# A nanobody against holo-[acyl-carrier-protein] synthase

The target was holo-[acyl-carrier-protein] synthase.

Target sequence: MILGIGTDLIEIARIARSVERYGESFLHRVYTEEEIAYCQRKKKNAAESFAARFAAKEAGAKALGTGISRGVALTEFAVTREPSGRPVLQFHGRAAEIAKAMGIARVSLSLTHTKEMAMAVVIVEGE

Starting nanobody, numbered sequentially along the chain: QVQLQESGGGLVQAGGSLRLSCTTSGFTSISGLLSWFRQAPGEEREFVGAIIPFLESTDYADSVKGRFTISRDNAKNTFYLQMNSLKTEDTAVYYCAASRSFLAREPSEMDYWGQGTQVTVSS

Structure prediction before any mutation:
């Protein structure tokens, strides 16, 4: 049974503008160390990888029905990869507690982008 | 549905203080911005300040820096504008607003608005 769905669409250029405005600390506020390392290894494609993960975190929050007032940090929505290379979304901390309370058994993530925009879809399901 | 409601407006003498409150419901963006704007008679809405919770950052218009402070109460879904050392030129209708873009600063970039509360500063 689907318990929630979230989508988000973001301009890839917003990541660069955010670093310009708020400095490198923006990355550490949003991304885990593992995510930063992965995205930076993409070199000229780093911005789209960062943007896709930003979209995934916002989509994950929407799927849980949580907002900025609930003490949930963006790093609590972590994008990792299966051995096949498929991206997956994990919940940590407060986000994980919310997911457990909702009875979430499965999390599905899909990412896509154009040259200018990145998009994520998150579906959360119970048994 | 997103709803924003201001309260705390009123009449105050120059040099005085006033605290405005904005209660929020339904705003779920974890990377968004909560802001205050004001509009004096015959003028356009102007940015007063904003709080960006995920960056633990605030930003203020030059005209209010050092006098106004924005804060949040997570438990009450409420954010505040504390106005100190009020001047007659601070007289305006004050609006709270929210944007899904934490870079937003212009009225046209706000996704949601409150109804406004009147602040009058007498000399």
């Amino acid at each position: 049974m689907i318990l929630g769905i979230g989508t988000d669409l973001i301009e890839i250029a917003r990541i660069a503008r955010s670093v310009e405005r708020y400095g490198e600390s923006f990355l550490h506020r949003v991304y885990t160390e593992e995510e930063i390392a992965y995205c930076q290894r993409k070199k000229k494609n780093a911005a789209e990888s960062f943007a896709a993960r930003f979209a995934a975190k916002e989509a994950g929050a929407k799927a849980l029905g949580t907002g900025i007032s609930r003490g949930v940090a963006l790093t609590e929505f972590a994008v990792t990869r299966e051995p096949s290379g498929r991206p997956v979304l994990q919940f940590h901390g407060r986000a994980a507690e919310i997911a457990k309370a909702m009875g979430i058994a499965r999390v599905s993530l899909s990412l896509t982008h154009t040259k200018e925009m990145a998009m994520a879809v998150v579906i959360v399901e119970g048994e | 549905q997103v709803q924003l409601q201001e309260s705390g407006g009123g009449l105050v003498q120059a040099g005085g203080s006033l605290r405005l409150s904005c209660t929020t419901s339904g705003f779920t963006s974890i990377s968004g911005l909560l802001s205050w704007f004001r509009q004096a008679p015959g003028e356009e809405r102007e940015f007063v300040g904003a709080i960006i919770p995920f960056l633990e950052s605030t930003d203020y218009a030059d005209s209010v820096k050092g006098r106004f402070t924005i804060s949040r109460d997570n438990a009450k879904n409420t954010f505040y504008l504390q106005m100190n050392s009020l001047k007659t030129e601070d007289t305006a209708v004050y609006y709270c607003a929210a944007s899904r873009s934490f870079l937003a600063r212009e009225p046209s970039e706000m996704d949601y608005w409150g109804q406004g509360t009147q602040v009058t500063v007498s000399s």

All structures and binding effects described here were computed, and none was measured.

## CDR1 and CDR3 near target E58 and K62

The S31D mutation compromised predicted affinity relative to the starting design, the first reference. In CDR1, S31 had packed against target F54 and hydrogen-bonded to target E58 through both backbone and side chain. The candidate could not be placed reliably on the target, possibly because aspartate brought a negative charge up against E58, and it was dropped.

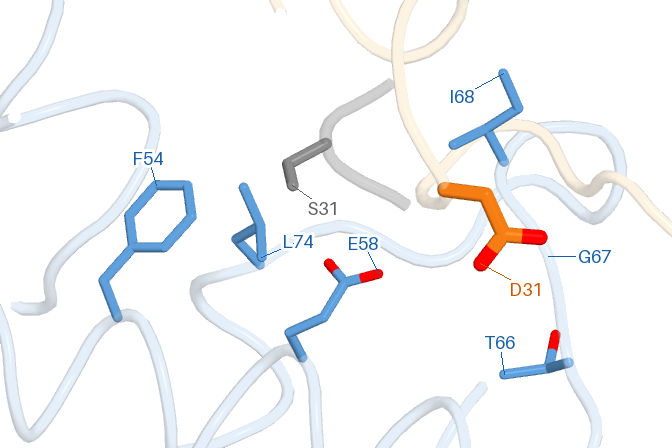
S31D laid onto the reference pose, with the old side chain in gray, the new one in orange and target residues, including F54 and E58, in blue. These views use one predicted model apiece and draw its polar contacts as dashes; the description keeps to bonds found in a majority of the models.

R100E strengthened predicted binding. In CDR3, R100 had only grazed target R14, another positive residue. E100 formed a salt bridge with target K62, which probably outweighed the cost of lying near the negative charge of target D8. This candidate became the reference.

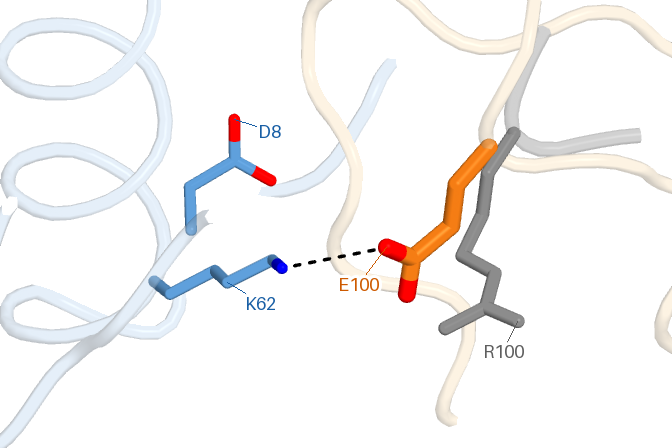
R100E with target D8 and K62.

Next, S31A was examined, and modelled binding was diminished by it. Alanine packed against target F54 and E58 and kept the backbone hydrogen bond to E58, but it had no hydroxyl for the side-chain bond. That loss suggested that serine contributed more than small size, and S31 was retained.

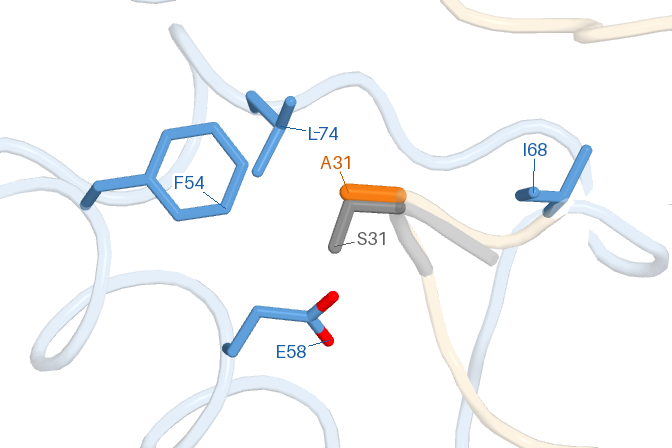
S31A with target F54, E58, I68 and L74.

## CDR2 and CDR3 along the target helices

When introduced together, E56G/E100V/S101R severely impaired predicted binding. The binder gave up the acidic groups that had paired E56 with target R29 and E100 with target K62. It also gained a positive charge where S101 had brushed target R14. No dependable complex emerged, and the loss could not be assigned to any one mutation. The set was discarded.

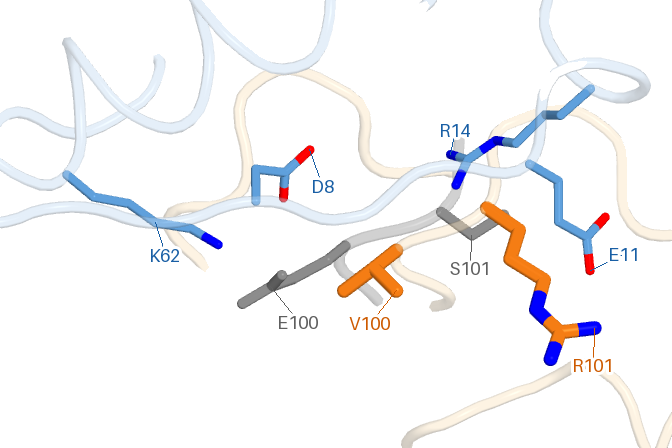
S101R and E100V with target D8, E11, R14 and K62.

F102L appeared highly detrimental to modelled binding. In the reference, F102 of CDR3 lay against target R14, S18, Y22, F26 and F54, a patch rich in aromatic rings. The leucine candidate had no well-defined binding position. Although hydrophobic, leucine is smaller and lacks a flat ring, so it probably filled this patch poorly. F102 stayed.

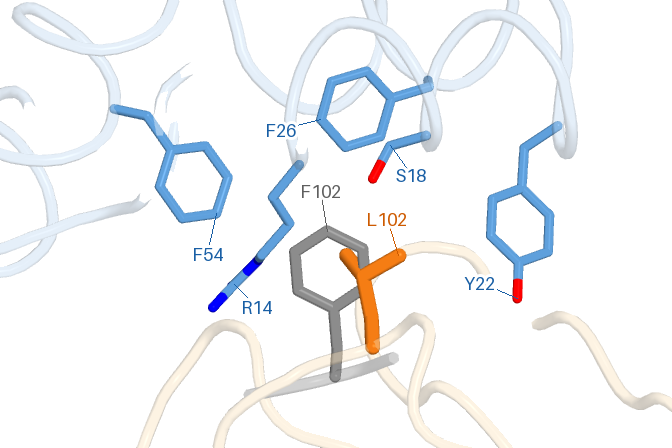
F102L with target R14, S18, Y22, F26 and F54.

The I52W mutation sharply compromised predicted affinity. I52 of CDR2 had rested against target Y22, whereas the tryptophan candidate gave no trustworthy arrangement from which to read contacts. A plausible explanation was that the indole needed more room than the space beside Y22 offered. The reference was unchanged.

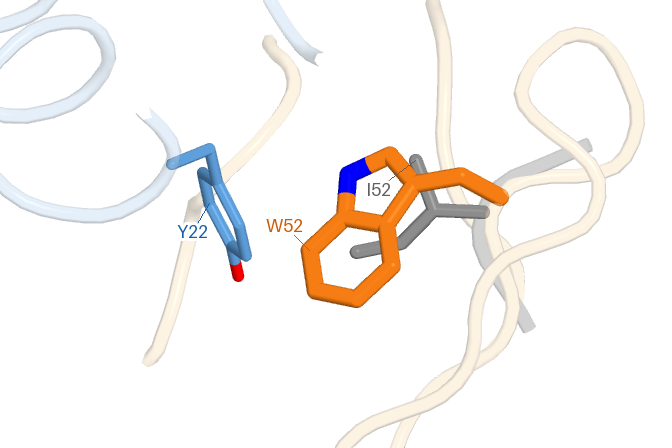
I52W with target Y22.

## CDR1 and CDR2 at the hydrophobic surfaces

S31T greatly weakened predicted binding and was rejected. Threonine preserved serine's backbone and side-chain hydrogen bonds to target E58 and its packing against target F54, and it added contact with target L74. These contacts did not explain the loss. The extra methyl group may have strained a tight site, which, taken with the alanine and aspartate results, suggested a need for a small, neutral hydrogen-bond donor.

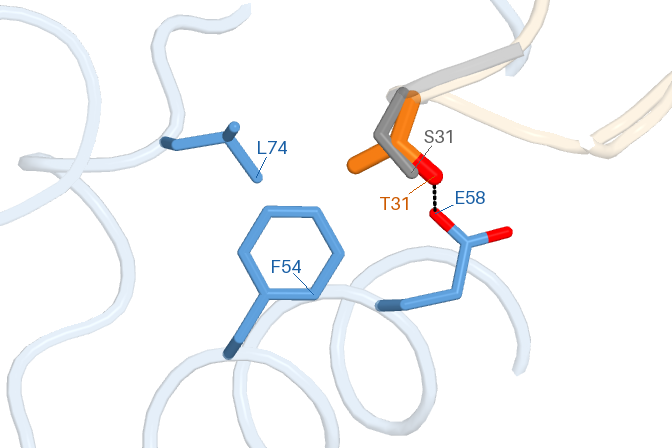
S31T with target F54, E58 and L74.

P53W was examined next, and computed binding was diminished by it. Tryptophan lay against target I68, as proline had. Elsewhere, binder T28 gained packing against target T66, while binder I30 and E56 lost their packing against target E58 and R29, respectively. Exchanging a compact, rigid residue for a bulky one may have shifted how the loops sat. P53 was kept.

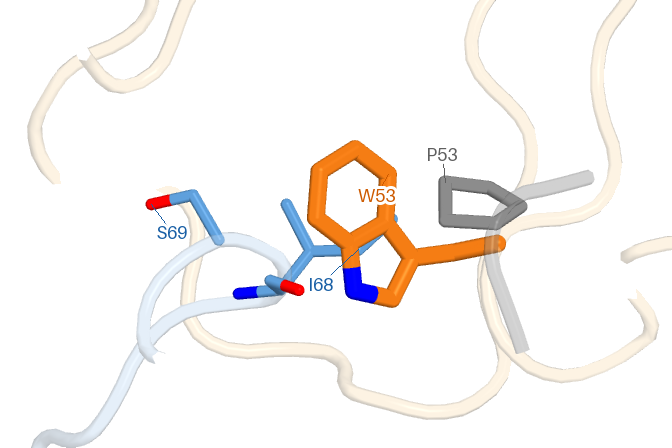
P53W with target I68 and S69.

When introduced into the reference, L55D strongly impaired predicted binding. L55 of CDR2 had covered the rings of target Y22 and F26, and the aspartate candidate found no reliable fit. A carboxylate is costly to remove from water and would be expected to make a poor partner for this aromatic surface. The mutation was not carried forward.

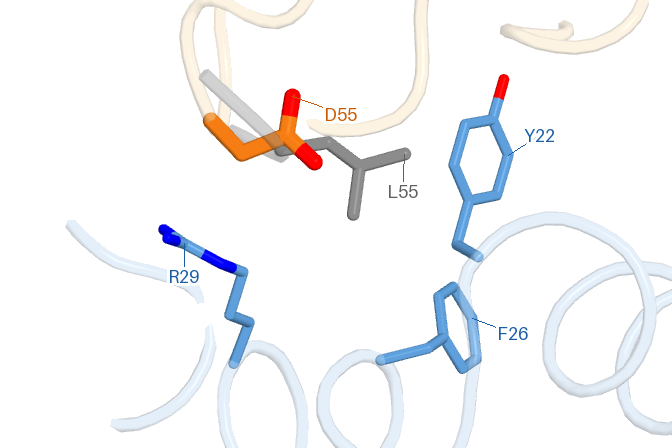
L55D laid onto the reference pose, with target Y22, F26 and R29.

## CDR1 beside the target loop from G65 to S69

T28N/S31I/P53W appeared very detrimental to computed binding. In the reference, binder T28 skimmed target E58, K62 and G65 through G67, binder S31 bonded to target E58, and binder P53 met target I68. The candidate's placement was too uncertain to give new contacts. Isoleucine removed the hydroxyl at position 31, and P53W had already been unfavorable alone, but the share of each mutation was unresolved. None was retained.

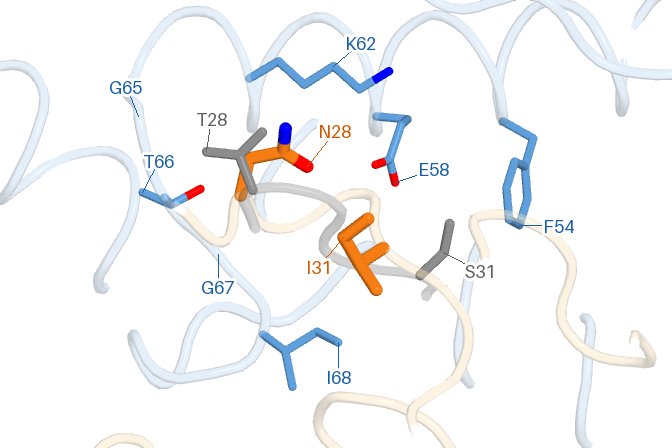
S31I and T28N laid onto the reference pose, with target F54, E58, K62 and G65 through I68.

The T28I mutation greatly boosted predicted affinity. Where threonine had made only glancing contacts, isoleucine packed against target I68 and formed a backbone-to-backbone hydrogen bond with it. Neighboring binder F27 moved its packing from target I68 to K62, G65 and T66, while binder I30 lost its packing and backbone hydrogen bond with target E58.

The aliphatic side chain probably suited I68 and helped align the two backbones, so a single substitution seemed to reseat this stretch of CDR1. The candidate, carrying T28I/R100E, became the reference.

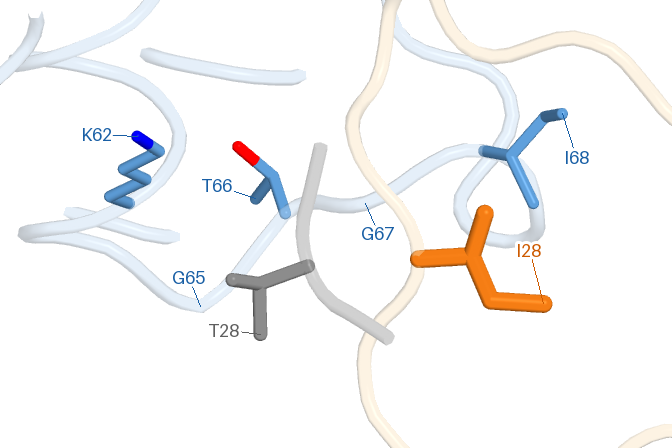
T28I with target K62 and G65 through I68.

## Outer CDR3 positions and the contact with target R29

E106A left predicted binding essentially unchanged. Neither glutamate nor alanine at this CDR3 position held a steady contact with the target, which probably explained why removing the charge mattered so little. The reference kept E106.

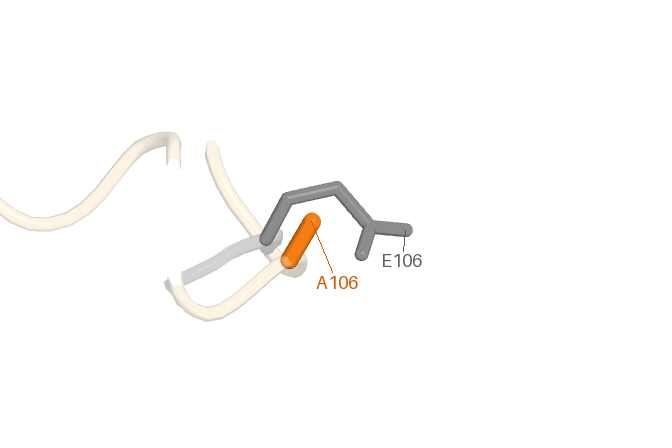
E106A, with no target residue near enough to be drawn.

E56D/E106A/S108G was then examined, and modelled binding was largely unaffected by it. Although shorter than glutamate, D56 maintained both the packing and the salt bridge with target R29. Binder positions 106 and 108 had no persistent target contact before or after. Either acid seemed able to serve at position 56, but the candidate was not adopted.

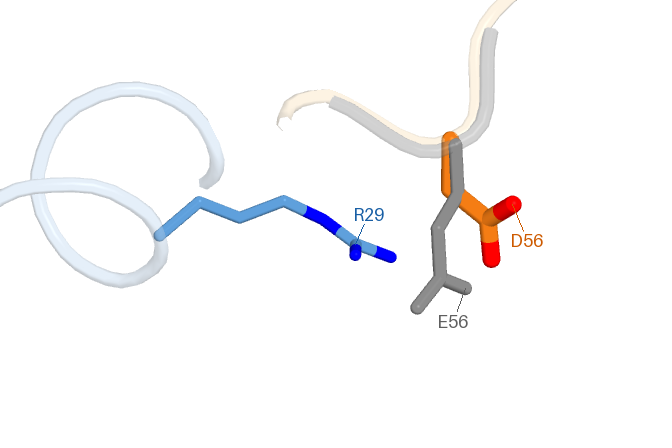
E56D, from E56D/E106A/S108G, with target R29.

## CDR1 around target I68

When introduced together, G32A/E56D/S108G improved predicted binding. A32 only brushed target I68, as glycine had. D56 preserved the packing and salt bridge with target R29, and position 108 still made no steady contact. Binder N74 lost a hydrogen bond to the backbone of target S69.

The contacts did not account for the gain. Because E56D and S108G had also been in the preceding neutral candidate, G32A was a plausible contributor, perhaps by stiffening CDR1, but it was never tried alone. All three mutations entered the reference.

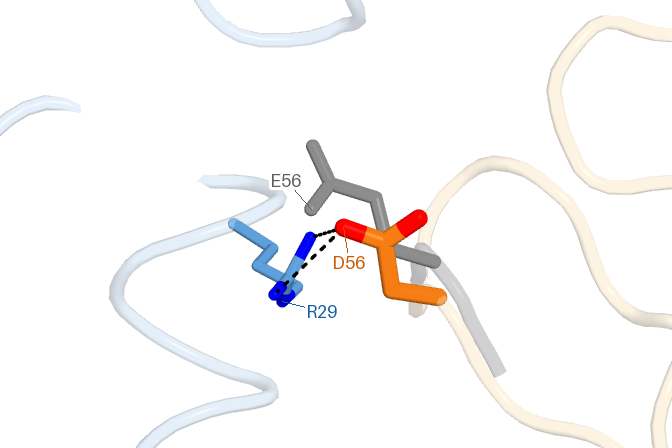
E56D, from G32A/E56D/S108G, with target R29.

I28Y appeared detrimental to predicted binding. Isoleucine's packing and backbone hydrogen bond with target I68 gave way to tyrosine's packing against target K62 and G65 and a backbone bond with target G67. Binder F27 lost its packing against target A61, K62 and G65, suggesting that the two rings competed for one surface. Binder I30 regained its packing and backbone bond with target E58, and binder E100 recovered a salt bridge with target K62 that had lapsed in the reference. These gains apparently did not compensate, and I28 stayed.

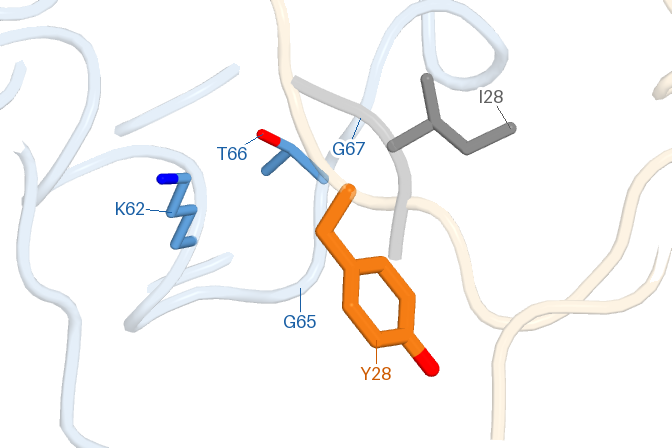
I28Y, with the reference binder laid onto the new pose beside target K62, G65, T66 and G67.

## The whole interface

The best design carried T28I/G32A/E56D/R100E/S108G. It was predicted to bind far better than the starting nanobody, and its interface was modelled with confidence.

Final sequence: QVQLQESGGGLVQAGGSLRLSCTTSGFISISALLSWFRQAPGEEREFVGAIIPFLDSTDYADSVKGRFTISRDNAKNTFYLQMNSLKTEDTAVYYCAASESFLAREPGEMDYWGQGTQVTVSS

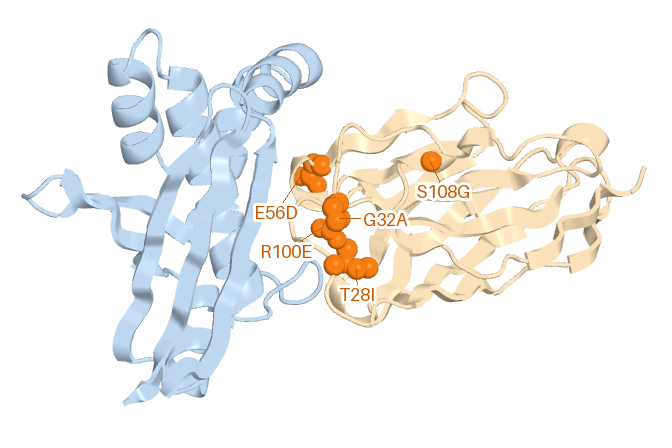
The final complex, with the target in pale blue, the binder in pale orange and the side chains that differ from the start as orange spheres.

In CDR1, the predictions favored isoleucine at position 28, packed against target I68 and paired with its backbone, leaving binder F27 to cover target A61, K62 and G65 through G67. At position 31 they favored serine, whose small side chain offered a hydroxyl to target E58.

Around target Y22 and F26, they favored hydrophobic residues of the appropriate shape: aliphatic I52 and L55 and aromatic F102. Glutamate or aspartate at binder position 56 suited target R29. Glutamate was preferred to arginine at position 100, although its salt bridge with target K62 was absent from the final model. Alanine at position 32 was supported only as part of a combination, while positions 106 and 108 tolerated the small residues tried.

The predictions argued against tyrosine at binder position 28, tryptophan at 52 or 53, aspartate at 31 or 55, and leucine in place of the ring at 102. They also disfavored removing the hydroxyl of S31 or adding even a methyl group beside it.